The target is a Lar family restriction alleviation protein from Streptomycetaceae, or possibly one domain of it.

Target sequence: MTRTPRPGARCPVCGLDQGFDPWGSDGLTPSFAICSCCFIEFGYEDASNAGVMTARAAWIEAGCPWRGSVSERPAAWDPQVQLIDSLKLP

Starting minibinder: QSIAEEFYEWFRKNFPDEYDDVERQIRELAEKGDEDGLNWLFQDTILMLAEKSGMNIFPMYLFVSKNGVFEYIVEQVLQ

The predicted pose of the binder on its target:
């Protein structure tokens, strides 16, 4: 059974564009990098769809914080737009 | 009546065509054992309902997630 990869180079929890594939080009090799927005580690919280949904709900309940360095935060950052755009990708 | 049941009735009453389409997809995906497909359908359904109802996706996502709403809907469809 192969893992179903997430579309594009986005964090599966908060939707932040990582600039690389968090699970590699094959979708099966976790990078173990940490998302600058929601701070999940790719390969742990997102290792199952249930884990993604749990981590996303927790992030939203905390007020959609930007947890990493402000220098990495996009200009005019909007966490709702970020998540919605990621959910609309095929 | 549970919170999940209230949302289910609201969905069916206010968006019956959309509900019928989600119901069909649940049956097809469950027949195949396609758990990833059901998870994608859950997320697509929340997005669709937020857009059509004008509600904010963030509180809807939390409400549905915390109250087991989609699991309840799947149970109703497959019983």
């Amino acid at each position: 059974m192969t893992r179903t990869p997430r579309p594009g180079a986005r964090c599966p929890v908060c939707g932040l564009d990582q600039g690389f594939d968090p699970w590699g080009s094959d979708g099966l090799t976790p990078s173990f990098a940490i998302c600058s927005c929601c701070f999940i580690e790719f390969g742990y919280e997102d290792a199952s769809n249930a884990g993604v949904m749990t981590a996303r709900a927790a992030w939203i309940e905390a007020g959609c914080p930007w947890r990493g360095s402000v220098s990495e935060r996009p200009a005019a950052w909007d966490p709702q737009v970020q998540l919605i755009d990621s959910l609309k990708l095929p | 009546q549970s919170i999940a049941e209230e949302f289910y009735e609201w969905f069916r009453k206010n968006f019956p065509d959309e509900y019928d389409d989600v119901e069909r997809q649940i049956r097809e995906l469950a027949e195949k054992g396609d758990e990833d497909g059901l998870n994608w359908l859950f997320q697509d359904t929340i997005l669709m309902l937020a857009e059509k109802s004008g509600m904010n996706i963030f509180p809807m996502y939390l409400f549905v997630s915390k109250n087991g709403v989609f699991e309840y809907i799947v149970e109703q469809v497959l019983q």

All structures and outcomes here come from computation, not from an assay.

Trial 1. Under p.Ser65His, the interface with the target is predicted to become much stronger. The starting binder cannot be placed reliably on the target, whereas the variant docks with His65, on its fourth helix, against the target's helical Met53, Thr54 and Ala57. The ring probably covers a surface that serine is too small to reach. This variant becomes the parent sequence.

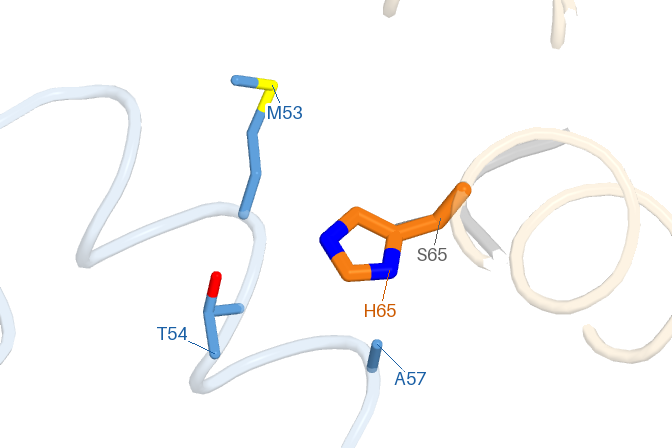
The p.Ser65His edit beside target Met53, Thr54 and Ala57, with the old side chain gray, the new one orange and target residues blue. The close-ups each come from a single predicted structure, whose polar contacts are dashed; only those that persist from model to model count as bonds in the text.

Trial 2. Change: p.Asp36Ala with p.Glu51Leu. Predicted verdict: destabilizing for binding. Both sites lie on the binder's third helix. Ala36 still touches target Thr4 but cannot make aspartate's hydrogen bonds to Thr4 and Asn49. Leu51 only grazes target Lys88, with which glutamate forms a salt bridge. Either polar loss could be responsible, and the parent sequence stays.

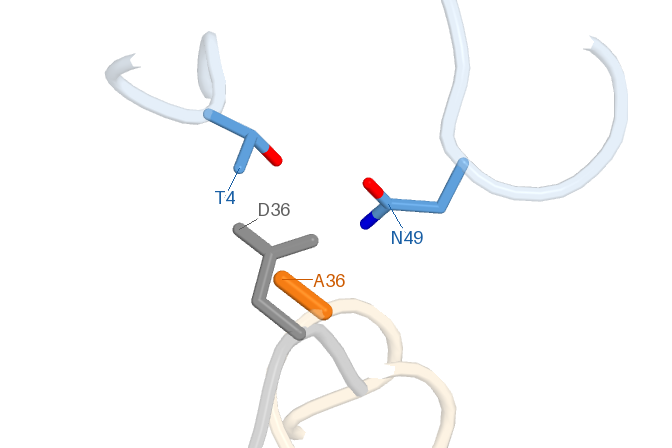
The p.Asp36Ala edit with target Thr4 and Asn49.

Trial 3. The binder bearing p.Asp36Gly and p.Phe58Ala is predicted to outperform the parent sequence. Gly36 gives up the hydrogen bonds to target Thr4 and Asn49. On the fourth helix, Phe58 lies against target Ile60, Cys64, Pro79, Gln80 and Leu83, while Ala58 just brushes Ile60 and Leu83.

Elsewhere, binder Trp40 reaches target Pro90, and binder Gln43 hydrogen-bonds to the backbone of target Leu87 and Leu89. Binder Asn39, Glu51 and Asn56 lose their links to target Met53, Lys88 and Gln80, respectively. Removing bulk may let the binder settle differently, though neither edit is isolated. Both are carried forward.

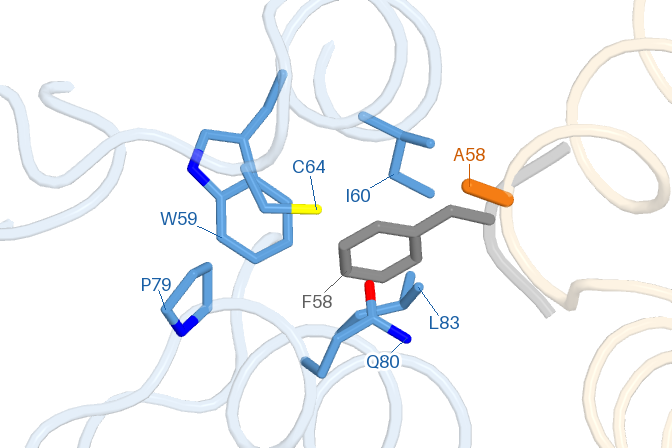
The p.Phe58Ala edit with target Trp59, Ile60, Cys64, Pro79, Gln80 and Leu83.

Trial 4. Under p.Asn39Phe, the modelled interface becomes much stronger. On the third helix, Asn39 touches only target Asn49, while phenylalanine also reaches Met53, whose flexible, nonpolar side chain suits an aromatic ring. Binder Trp40 gains contact with target Arg6, Lys88 and Leu89, although binder Gln43 loses its bond to the Leu89 backbone. Added hydrophobic burial is the likely benefit, and the edit is kept.

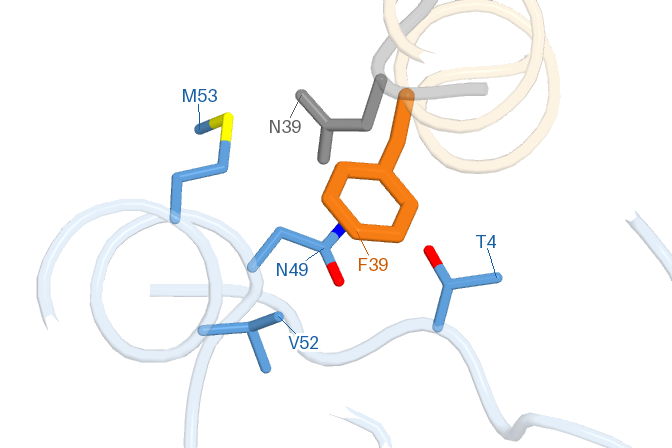
The p.Asn39Phe edit with target Thr4, Asn49, Val52 and Met53.

Trial 5. Change: p.Lys32Ala, p.Gly36Asp, p.Trp40Tyr and p.Lys66Glu. Predicted verdict: stabilizing for binding. Binder position 32, on the second helix, makes no lasting contact in either form. Asp36 restores the hydrogen bonds to target Thr4 and Asn49. Tyr40 gives up tryptophan's contacts with target Arg6, Lys88 and Leu89, but stays against Pro90 and hydrogen-bonds to its backbone.

At binder position 66, a salt bridge to target Glu61 gives way to two neighboring negative charges. The new hydrogen bonds may outweigh this, but the credit cannot be divided. All four edits enter the parent sequence.

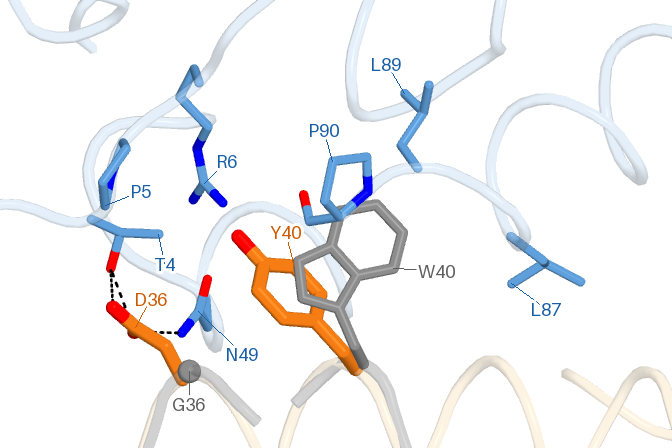
The p.Trp40Tyr and p.Gly36Asp edits with target Thr4, Pro5, Arg6, Asn49, Leu87, Leu89 and Pro90.

Trial 6. The binder bearing p.Leu47Phe is predicted to fall far short of the parent sequence. Leu47, on the third helix, nestles against Ile84, Leu87 and Lys88 in the target's last helix. Phenylalanine keeps Ile84 and Lys88 but loses Leu87. Both side chains are hydrophobic, so the flat, larger ring probably fits less well than branched leucine. The edit is dropped.

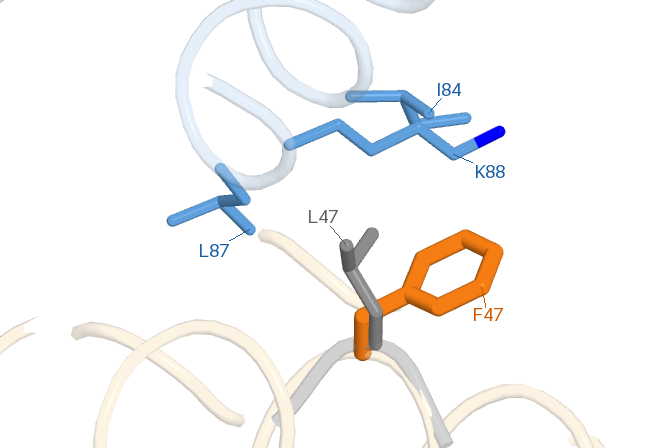
The p.Leu47Phe edit with target Ile84, Leu87 and Lys88.

Trial 7. Under p.Ile46His and p.Ala58Ile, the interface is expected to become much weaker. Binder Ile46 skims target Leu87, and histidine makes no persistent contact. Ile58 presses more fully than alanine against target Ile60, Gln80 and Leu83, yet binder Tyr40 loses target Pro90 and binder Leu47 loses target Ile84. Bulk at 58 may pry other contacts apart, or His46 may disturb the binder's own packing. Neither edit is kept.

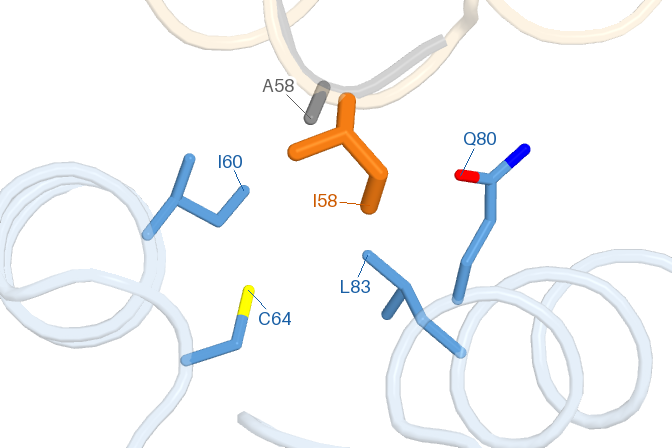
The p.Ala58Ile edit with target Ile60, Cys64, Gln80 and Leu83.

Trial 8. Change: p.Glu66Asn. Predicted verdict: neutral for binding. Asparagine replaces the like-charge pairing with target Glu61 by a hydrogen bond. That looks favorable, and the contacts do not explain the lack of gain, although solvent may screen these charges. The parent sequence retains Glu66.

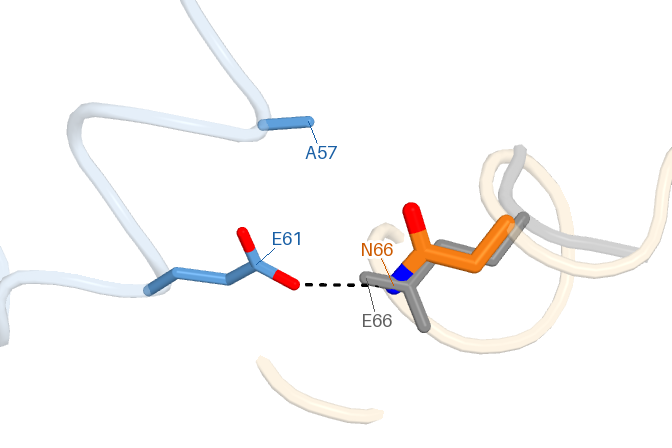
The p.Glu66Asn edit with target Ala57 and Glu61.

Trial 9. The binder bearing p.Tyr61Gln is predicted to underperform the parent sequence by a wide margin. From the fourth helix, Tyr61 hydrogen-bonds to target Arg56 and the Met53 backbone while lying against Arg56, Ala57, Ile60 and Leu87. Glutamine keeps only the contacts with Arg56 and Ile60, without either hydrogen bond.

Binder Phe42 also loses target Met53, and binder Ile57 loses target Leu83. Tyrosine seems to be an anchor, its ring bridging two target helices and positioning its hydroxyl. It stays in place.

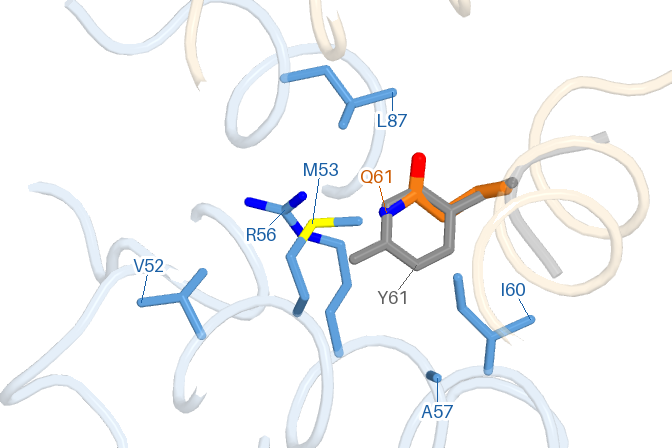
The p.Tyr61Gln edit with target Val52, Met53, Arg56, Ala57, Ile60 and Leu87.

Trial 10. Under p.Ile57Asp, p.Ala58Arg, p.Leu62Met and p.Glu66Tyr, the predicted interface becomes much weaker. No reliable docking remains, so the new contacts cannot be read. In the parent sequence, binder Ile57 meets target Leu83, Ile84 and Leu87, and binder Leu62 meets target Ala57, Ile60 and Glu61. Placing charges at 57 and 58, facing largely nonpolar surface, is a plausible cause, though not an isolated one. All four edits are discarded.

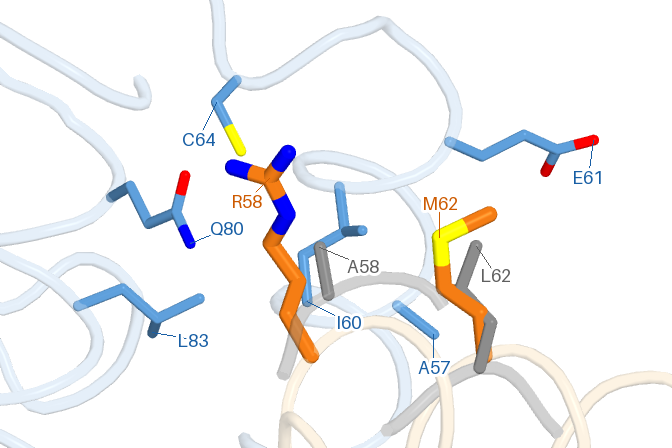
The p.Ala58Arg and p.Leu62Met edits with target Ala57, Ile60, Glu61, Cys64, Gln80 and Leu83.

Trial 11. Change: p.Phe39Gly with p.Glu66His. Predicted verdict: strongly destabilizing for binding. Glycine abandons the phenylalanine's contacts with target Asn49, Val52 and Met53, and may also loosen the helix. His66 hydrogen-bonds to target Glu61, while binder Leu47 and Ile57 lose target Ile84 and Leu87, respectively. Since a similar bond at 66 is neutral in trial 8, the missing ring is the likelier cause. The parent sequence is unchanged.

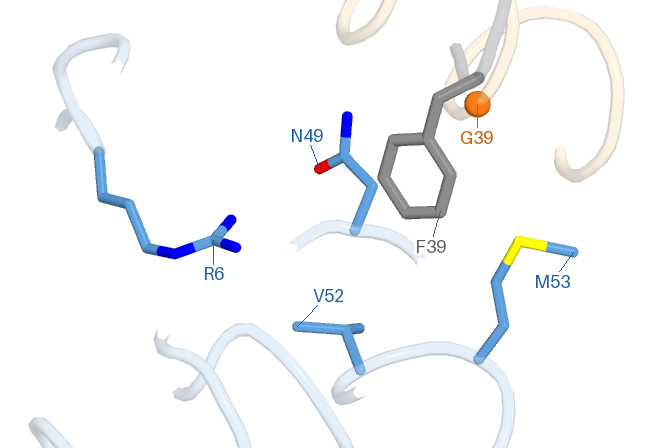
The p.Phe39Gly edit with target Arg6, Asn49, Val52 and Met53.

Trial 12. The binder bearing p.His65Leu is expected to underperform the parent sequence. Histidine here spans target Met53 and Ala57, whereas leucine reaches only Met53. Covering this stretch of helix appears to matter more than hydrophobicity alone, and His65 is retained.

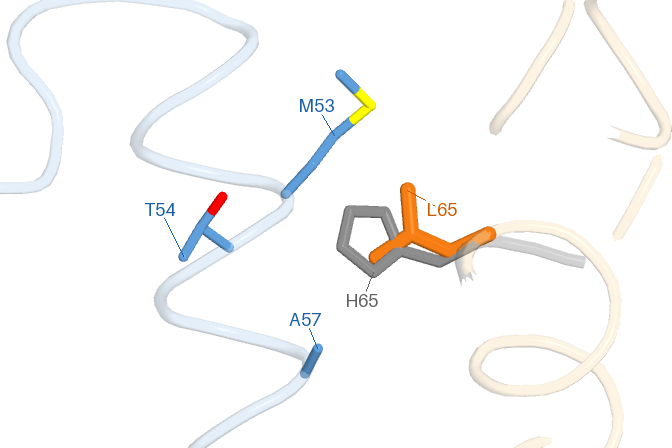
The p.His65Leu edit with target Met53, Thr54 and Ala57.

Trial 13. Under p.Gln43Asn and p.His65Phe, the modelled interface becomes neither stronger nor weaker. Binder Asn43 preserves glutamine's hydrogen bond to target Arg56 and its contact with Leu87. Phe65 covers target Met53 and Ala57 and adds Thr54, while binder Ile57 loses target Leu87. An amide at 43 and a flat ring at 65 seem sufficient, although opposing effects could cancel. Neither edit is adopted.

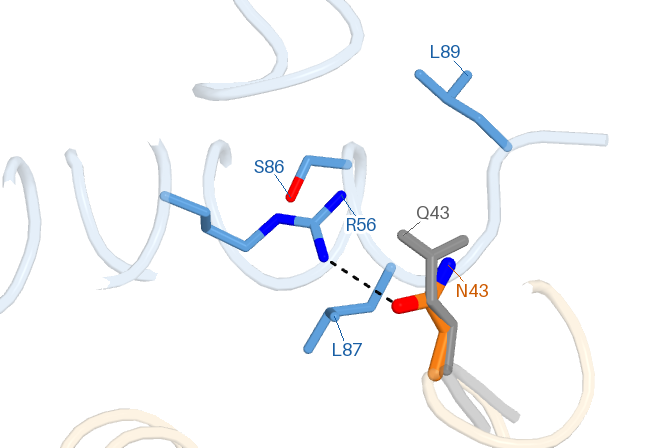
The p.Gln43Asn edit with target Arg56, Ser86, Leu87 and Leu89.

Trial 14. Change: p.Phe42Gln, p.Gln43Met, p.Leu47Phe and p.Leu62Val. Predicted verdict: strongly destabilizing for binding. Binder Gln42 still touches target Met53, and Val62 keeps leucine's partners. Met43 trades the Arg56 hydrogen bond and Leu87 contact for target Met53, and Phe47 retains only target Lys88.

Binder Phe39 also loses target Val52, and binder Ile57 loses target Leu83 and Ile84. Because p.Leu47Phe alone causes a large predicted loss, the other edits cannot be judged here. The set is dropped.

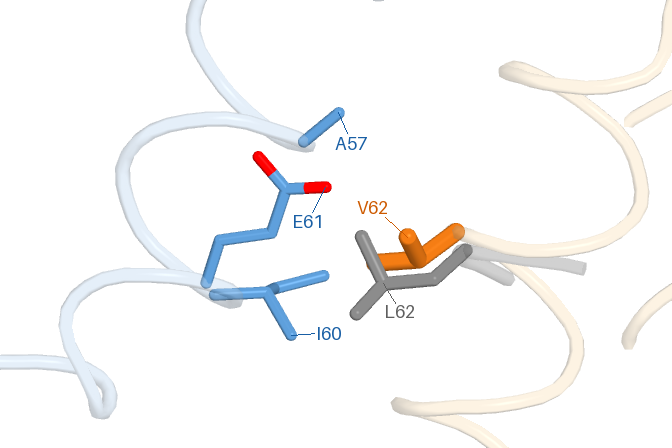
The p.Leu62Val edit with target Ala57, Ile60 and Glu61.

Trial 15. The binder bearing p.Phe39Gln is predicted to fall behind the parent sequence. Glutamine reaches target Asn49 and Met53 but misses Val52. Binder Tyr40 loses its bond to the target Pro90 backbone, and binder Ile57 loses target Leu87. A polar amide is probably a poorer cover for valine and methionine, so Phe39 stays.

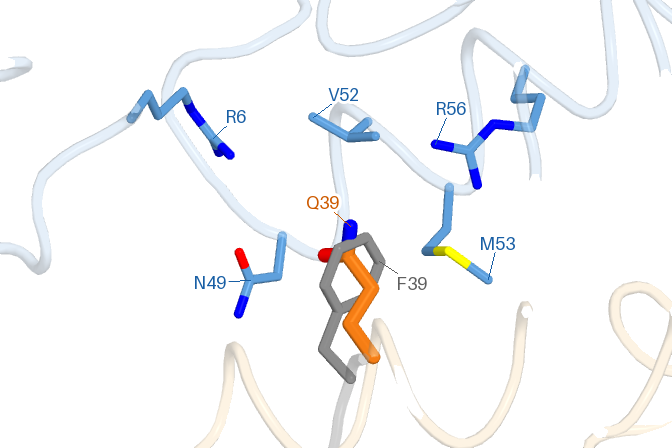
The p.Phe39Gln edit with target Arg6, Asn49, Val52, Met53 and Arg56.

Trial 16. Under p.Asp36Leu and p.His65Leu, the interface is predicted to become much weaker. Leu36 touches target Thr4 but cannot hydrogen-bond to it or to Asn49. Leu65 again misses target Ala57, and binder Ile57 loses target Leu87. The decline exceeds that of p.His65Leu alone, suggesting that aspartate's polar contacts contribute. Both edits are discarded.

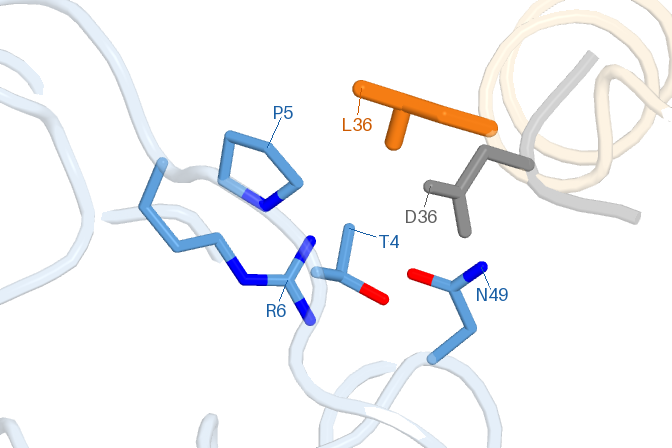
The p.Asp36Leu edit with target Thr4, Pro5, Arg6 and Asn49.

Trial 17. Change: p.Phe39His. Predicted verdict: destabilizing for binding. Like glutamine, histidine keeps target Asn49 and Met53 but misses Val52. Binder Leu47 loses target Ile84 and Lys88, and binder Ile57 loses target Leu87. Aromaticity alone seems insufficient, with the site preferring a larger, less polar ring. The parent sequence keeps phenylalanine.

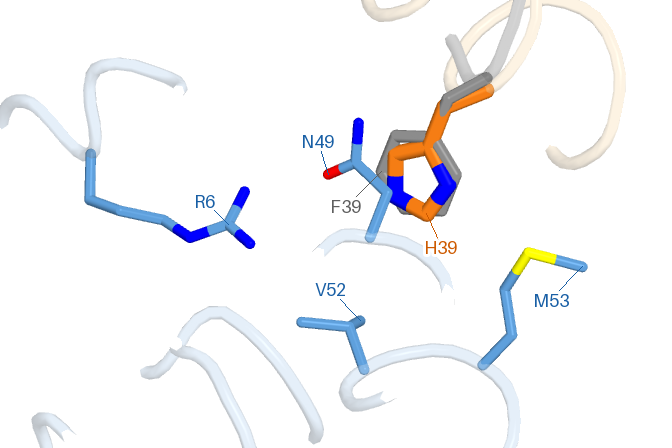
The p.Phe39His edit with target Arg6, Asn49, Val52 and Met53.

Trial 18. The binder bearing p.Ile46Val is predicted to perform like the parent sequence. Both side chains only skim target Leu87, so the missing carbon probably matters little. Binder His65 loses target Ala57 without an evident cost, a caution against explaining position 65 by that contact alone. The edit is not adopted.

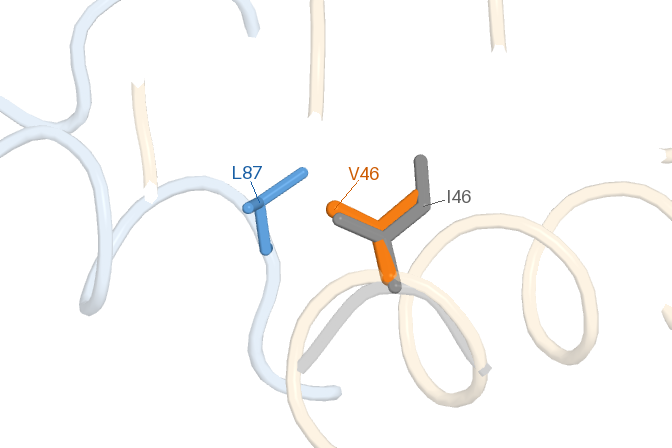
The p.Ile46Val edit with target Leu87.

The best design is the variant from trial 5, which docks confidently and is predicted to bind far better than the starting binder. It carries p.Lys32Ala, p.Asn39Phe, p.Trp40Tyr, p.Phe58Ala, p.Ser65His and p.Lys66Glu, with the original Asp36 restored.

Final sequence: QSIAEEFYEWFRKNFPDEYDDVERQIRELAEAGDEDGLFYLFQDTILMLAEKSGMNIAPMYLFVHENGVFEYIVEQVLQ

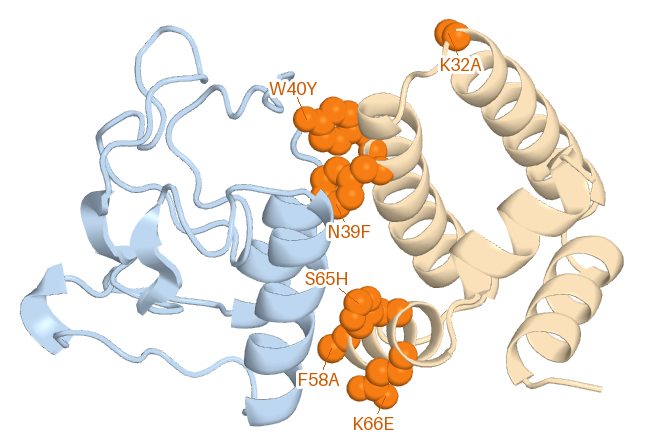
The final complex, with the target pale blue, the binder pale orange and side chains that differ from the start as orange spheres.

The predictions favor a binder whose third and fourth helices cover the target's surface from Asn49 to Ile60 and from Leu83 to Leu87. Single edits give the clearest support to four binder positions: phenylalanine at 39 over target Val52 and Met53, leucine at 47 against target Ile84 and Leu87, tyrosine at 61 for both burial and hydrogen bonding, and histidine at 65 over target Met53 and Ala57, where phenylalanine may also serve.

With less direct support, they favor aspartate at 36 for target Thr4 and Asn49, tyrosine at 40 for target Pro90, and an amide at 43 for target Arg56. Binder Phe42, Ile57 and Leu62 complete the nonpolar face, and 58 seems best kept small. Valine at 46 and asparagine at 66 make little difference.

The predictions disfavor smaller or polar residues at 39, phenylalanine at 47, glutamine at 61 and leucine at 65. From combined edits only, they also caution against leucine at 36, bulk at 58 and charges at 57 and 58.